# A minibinder for a Saccharothrix nitrile hydratase beta subunit domain-containing protein

This site mixes two kinds of chemistry. Greasy side chains on a helix and neighbouring strands lie among serines, glycines and charged residues, so a binder has to cover nonpolar surface while accommodating the polar groups around it. The target is a nitrile hydratase beta subunit domain-containing protein from Saccharothrix, and the binder has 84 residues.

Target sequence: MNELDERAPKPGAQPLWTEGEFANVMHLIAKEQAPRLFAIVEEYGEREDARVAGYGLAHPHHVDVNSVEGDFHLVSQSPERARQLFGISAGSRGVRTHLVWLTNLPEGDEGEG

Starting binder: MPETPEEALERVEELASEYGEEFAEALKKIFEVLAEDGNVEPSEESIKQLVKYLFGNFVGKESDEELADEIAEAGKAYIELALQ

A model of the two together, with the target as the first chain:
């Protein structure tokens, strides 16, 4: 009754990895090449309140940031530039803006599932 | 159509000044920072949405769509001229 796997020739095209090994390789490659996740957080008052202004992905040569309010997408050269832009944009609404890394900095700090 | 980066920023200030000096200053600073991002060219739409975000924060109401378009056009022109 076994008609597929036993009859299939396995020439020199046999994969270098098992499915499990290849799944691990794919995960490693994806994780290694993943952009870093960050948030831009507005501080109101002096450590009295905080709100996330946007979330971003840091790529090697640019970042993509989406605002929480205003529903806009910002492309910038770096996370610090994006933070600066949000800081200027806050005006009198927020006192300070902060760049908060959510992945890959510090090591093992985010909850991996 | 502005021919120099300075003319583009003056256009931004002309459009924005009626809504407050802080708003106009913030806009000019925003465009200066964006121009320093030499390898990234933001779309005019992204700039427009950012302008609307600033307007809401500084003025406390939604901007006119035409105003946001004109400021974004002037800001985009500044960035392009400064990068050239």

Every structure and outcome here is a computed prediction, not a laboratory measurement. The binder meets the target through its second and third helices and the loop between them. Each design is compared with the parent sequence, meaning the best one so far.

## Asn57Glu

Introducing Asn57Glu greatly decreases predicted affinity. In the binder's third helix, Asn57 hydrogen-bonds to the backbone of target Ser89. Glutamate instead forms a salt bridge with target Arg93, which apparently cannot make up for the backbone bond. Asn57 stays.

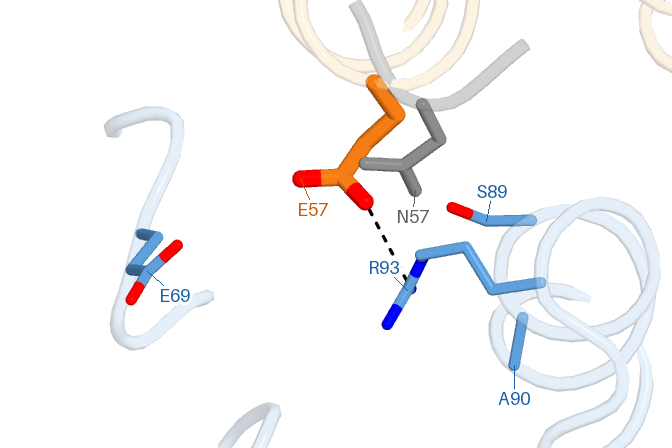
Asn57Glu near target Ser89, Ala90 and Arg93, with the old side chain gray, the new one orange and target residues blue. Only one of the repeated predictions is pictured each time, with dashes for its possible hydrogen bonds; only those that persist from model to model count as bonds in the text.

## Ile30Met and Glu36Met

For Ile30Met with Glu36Met, predicted binding is on a par with the parent sequence. In the second helix, Ile30 rests against target Leu85 and Ile88, and Glu36 forms a salt bridge with target Arg81. Both methionines only graze the target, while binder Val33 and Tyr53 pick up contacts that may compensate. Neither replacement is kept.

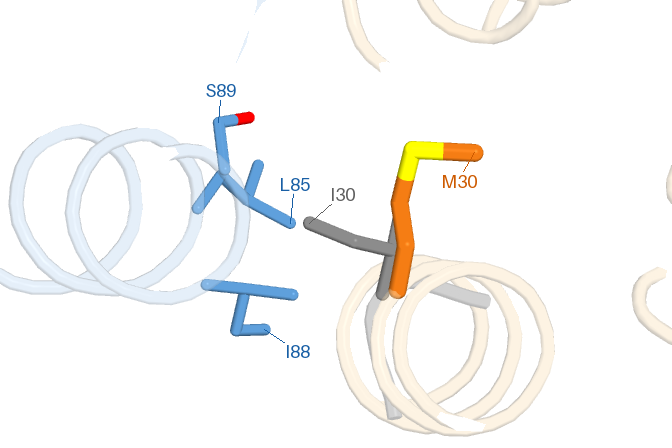
Ile30Met beside target Leu85, Ile88 and Ser89.

## Phe58Tyr

Phe58Tyr is classed as affinity-enhancing in the prediction. Phe58, in the third helix, lies against target Ser89 and Gly91. Tyrosine keeps the Gly91 contact and hydrogen-bonds to the backbone of target Ile88, while binder Asn57 gains contact with target Ala90. The added hydroxyl probably helps anchor the ring. This design becomes the parent sequence.

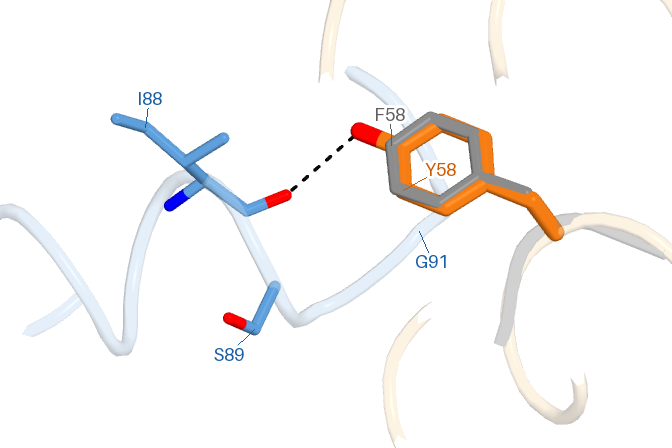
Phe58Tyr beside target Ile88, Ser89 and Gly91.

## Tyr53Trp

With Tyr53Trp in place, modelled binding is much weaker. From the third helix, Tyr53 touches target Glu69, Gly70, Phe72 and Ser89. Tryptophan trades the first two for Phe86, and binder Asn57 loses its bond to the Ser89 backbone, though it still hydrogen-bonds to that residue. Binder Leu34 and Asp37 also lose contacts, suggesting that the larger ring shifts the whole interface. Tyr53 stays.

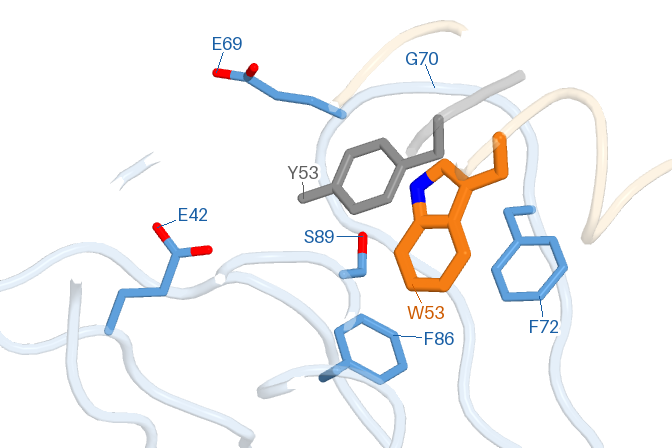
Tyr53Trp among target Glu69, Gly70, Phe72, Phe86 and Ser89.

## Asp37Leu

Introducing Asp37Leu sharply lowers predicted affinity. Asp37, in the binder's loop, hydrogen-bonds to target Ser76 and the Gln77 backbone, and touches Arg81. Leucine still reaches Ser76 and Gln77 but cannot make these bonds, which likely leaves polar groups covered and unpaired. The replacement is dropped.

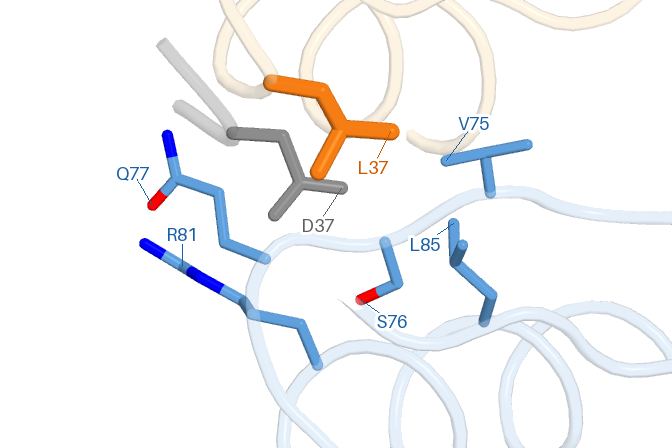
Asp37Leu near target Ser76, Gln77 and Arg81.

## Glu36Leu

The Glu36Leu design matches the parent sequence in predicted binding. Glu36 has its salt bridge to target Arg81 and a hydrogen bond from its own backbone to target Gln77, whereas leucine merely brushes Arg81. As with the methionine design, the charge pair appears dispensable. The parent sequence is unchanged.

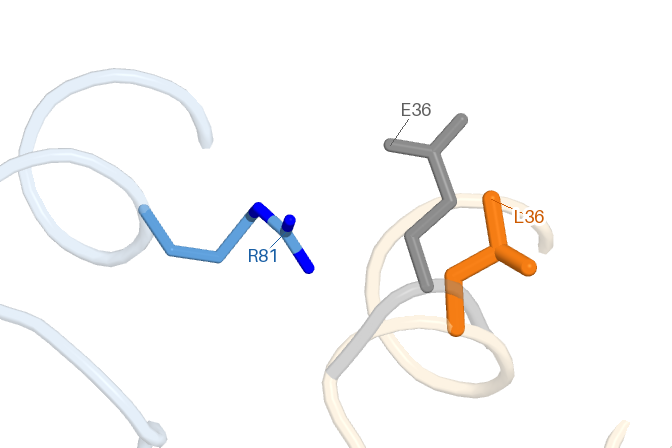
Glu36Leu next to target Arg81.

## Leu54Ala

The prediction classes Leu54Ala as affinity-enhancing. Both side chains touch target Ser89 from the third helix, while binder Ile30 shifts from target Leu85 to Ser89. The smaller side chain may let the binder settle more comfortably around the target helix. Ala54 joins Tyr58 in the parent sequence.

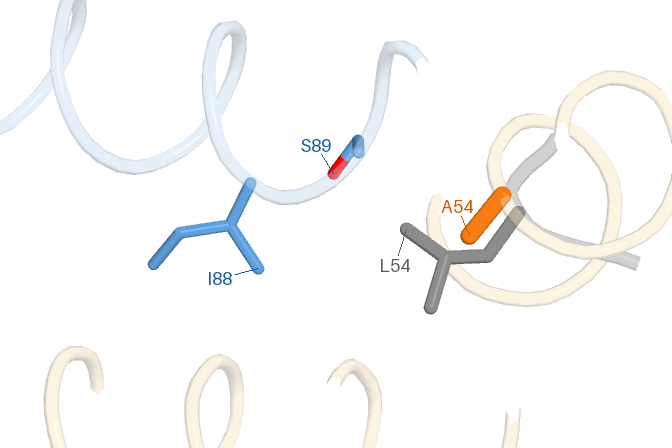
Leu54Ala beside target Ile88 and Ser89.

## Asp37Ala

With Asp37Ala in place, predicted binding is weaker. Alanine gives up the hydrogen bonds to target Ser76 and the Gln77 backbone, and only skims residues Val75 to Gln77. Together with the leucine result, this suggests a need for a hydrogen-bonding side chain here. Alanine is not kept.

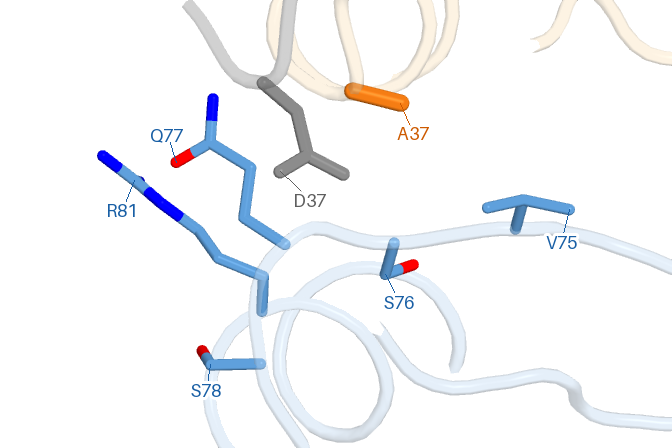
Asp37Ala near target Val75, Ser76 and Gln77.

## Asn57Ser

Introducing Asn57Ser causes a large fall in predicted affinity. Serine keeps the contact with target Ala90, but bonds to the backbone of Ala90 and Gly91 instead of Ser89. Which backbone group is engaged therefore seems to matter more than simply having a hydrogen bond. Asn57 stays.

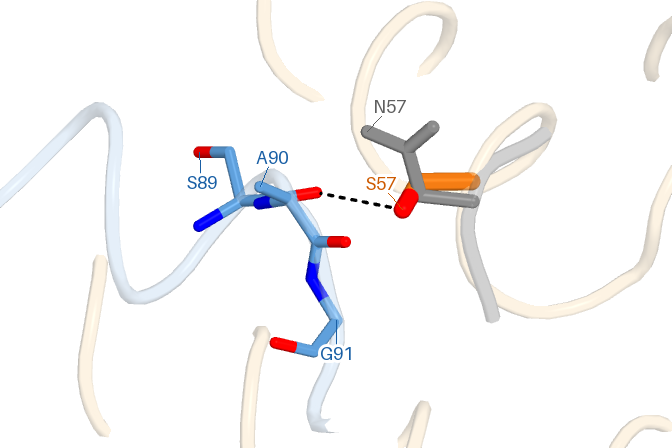
Asn57Ser beside target Ser89, Ala90 and Gly91.

## Tyr58Lys

For Tyr58Lys, the modelled result is a large loss of binding. Tyr58 bonds to the backbone of target Ile88 and covers Ser89, Gly91 and Ser92. Flexible, charged lysine finds no lasting partner, and binder Asn57 loses its hold on target Ser89 and Ala90. The ring probably helps position its neighbour, and it is retained.

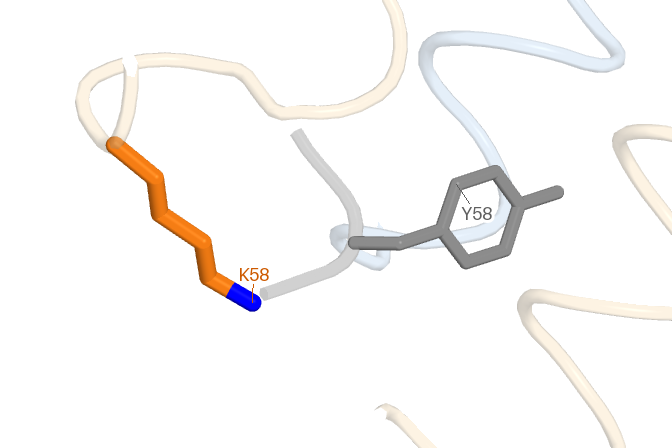
Tyr58Lys with the old binder overlaid on the new pose, where no target residue is near enough to draw.

## Ser46Gln and Gln49Phe

Ser46Gln with Gln49Phe is classed as affinity-reducing in the prediction. At position 46 of the third helix, a hydrogen bond to the backbone of target His73 gives way to faint contact with Leu74 and Val75. Phe49 touches target Phe72 as Gln49 does, but binder Leu50 loses that contact. The larger side chains may crowd the target strand, though their effects cannot be separated. Both are dropped.

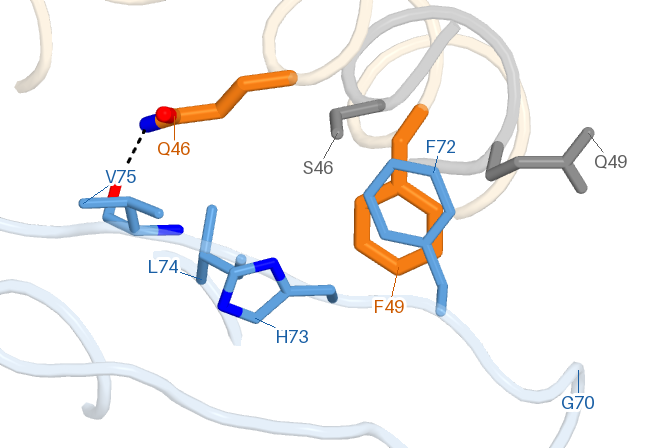
Ser46Gln and Gln49Phe along target Phe72, His73, Leu74 and Val75.

## Leu34Pro

With Leu34Pro in place, predicted binding is far weaker. Leu34, late in the second helix, makes a nonpolar contact with target Leu85. Proline loses it, and binder Asp37 loses its packing against target Ser76. Lacking a backbone NH, proline may also distort the helix. Leu34 stays.

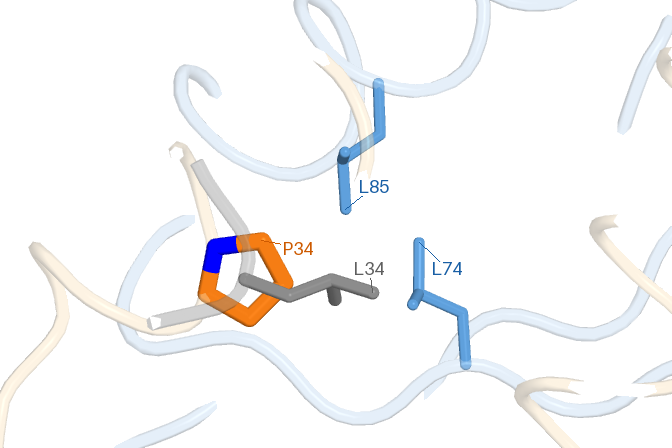
Leu34Pro near target Leu74 and Leu85.

## Ala54Gly

Introducing Ala54Gly decreases predicted affinity. Glycine hardly reaches target Ser89, and binder Tyr53 loses a hydrogen bond to target Glu42. Glycine also tends to loosen helices. Alanine is retained, its methyl apparently filling a space where leucine is too much and glycine too little.

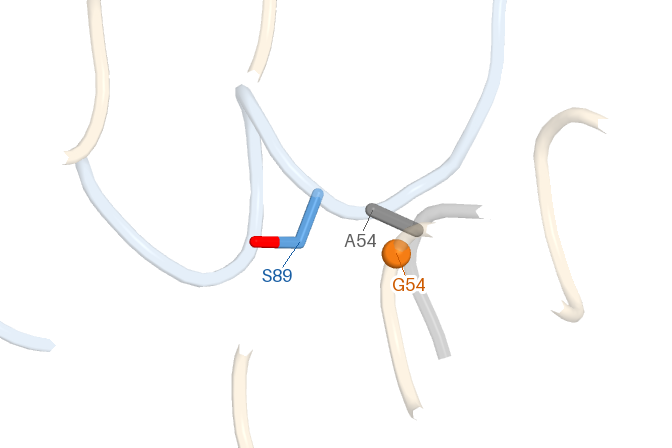
Ala54Gly beside target Ser89.

## Asn57Tyr

The Asn57Tyr design shows a large loss in computed binding. Tyrosine still touches target Ala90 and reaches across to hydrogen-bond with target Glu42. Like glutamate and serine, however, it gives up the bond to the Ser89 backbone, a plausible common cause. Asn57 stays.

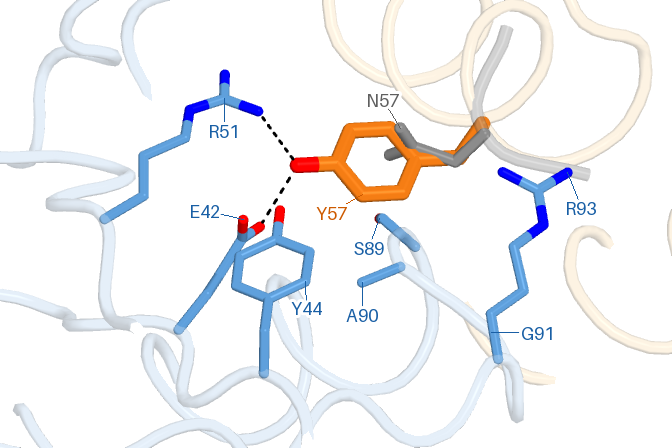
Asn57Tyr near target Glu42, Ser89 and Ala90.

## Asp37Gln and Pro42Tyr

Asp37Gln with Pro42Tyr is classed as affinity-enhancing in the prediction. Gln37 loses aspartate's hydrogen bond to target Ser76, but keeps the one to the Gln77 backbone and touches Arg81. In the same binder loop, Pro42 has no stable contact, whereas Tyr42 bonds to the backbone of target Val75.

Elsewhere, binder Tyr53 gains contact with target Phe86 but loses its bond to target Glu42, and binder Ser46 loses its bond to target His73. Neither bond therefore seems essential. The pair enters the parent sequence, though neither replacement can be credited alone.

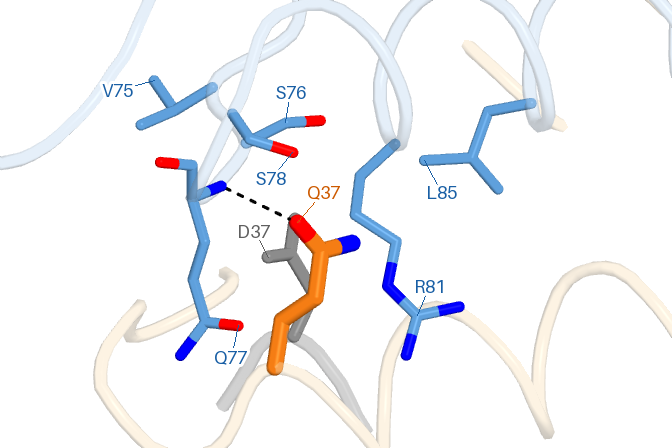
Asp37Gln near target Val75, Ser76, Gln77 and Arg81.

## Lys29Glu

With Lys29Glu in place, predicted binding is about the same. Both residues lean on target Ile88 from the second helix, presumably through their carbon chains, so the sign of the charge seems to matter little. Lys29 stays.

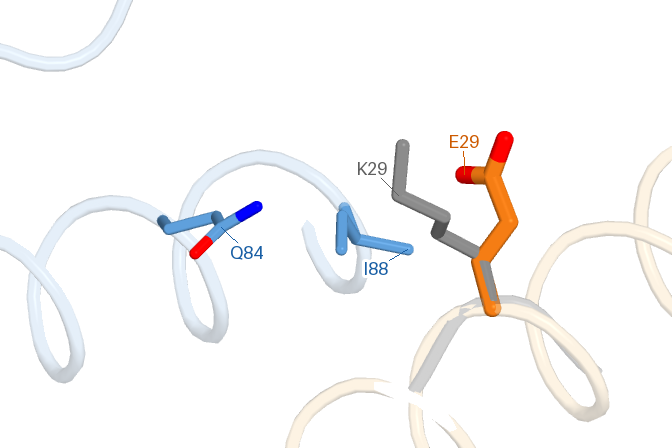
Lys29Glu near target Gln84 and Ile88.

## The resulting binder

The best design carries Asp37Gln, Pro42Tyr, Leu54Ala and Phe58Tyr. Its interface is modelled with confidence, and its predicted binding is far better than that of the starting binder.

Final binder: MPETPEEALERVEELASEYGEEFAEALKKIFEVLAEQGNVEYSEESIKQLVKYAFGNYVGKESDEELADEIAEAGKAYIELALQ

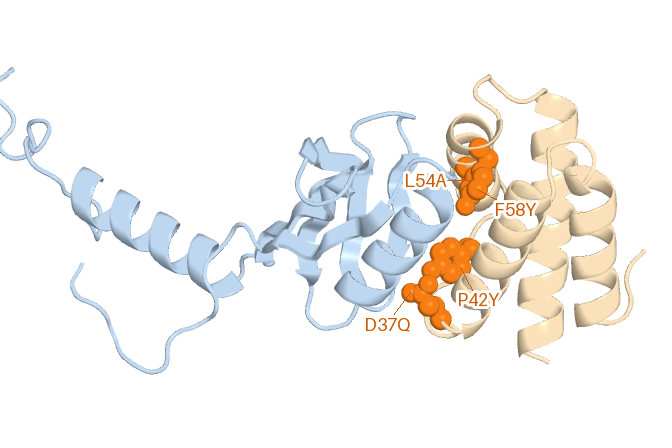
The final complex, with the target pale blue, the binder pale orange and side chains that differ from the start as orange spheres.

## What the target wants

The predictions favor side chains that hydrogen-bond to the target's backbone. Binder Asn57 pairs with target Ser89 and Tyr58 with Ile88. In the binder's loop, Gln37 and Tyr42, tested only together, pair with target Gln77 and Val75.

Between these anchors, the predictions favor a close fit. Alanine suits binder position 54 against target Ser89, Tyr53 lies on target Phe72 and Phe86, and Leu34 meets target Leu85. Binder Ile30, Val33 and Leu50 supply further nonpolar contact, while charge at positions 29 and 36 appears to matter little.

The predictions argue against nonpolar side chains at binder position 37, tryptophan at 53, lysine at 58, proline at 34, glycine at 54 and the bulkier pair tried at 46 and 49. They also argue against replacing Asn57, even when the substitute makes a new salt bridge or hydrogen bond.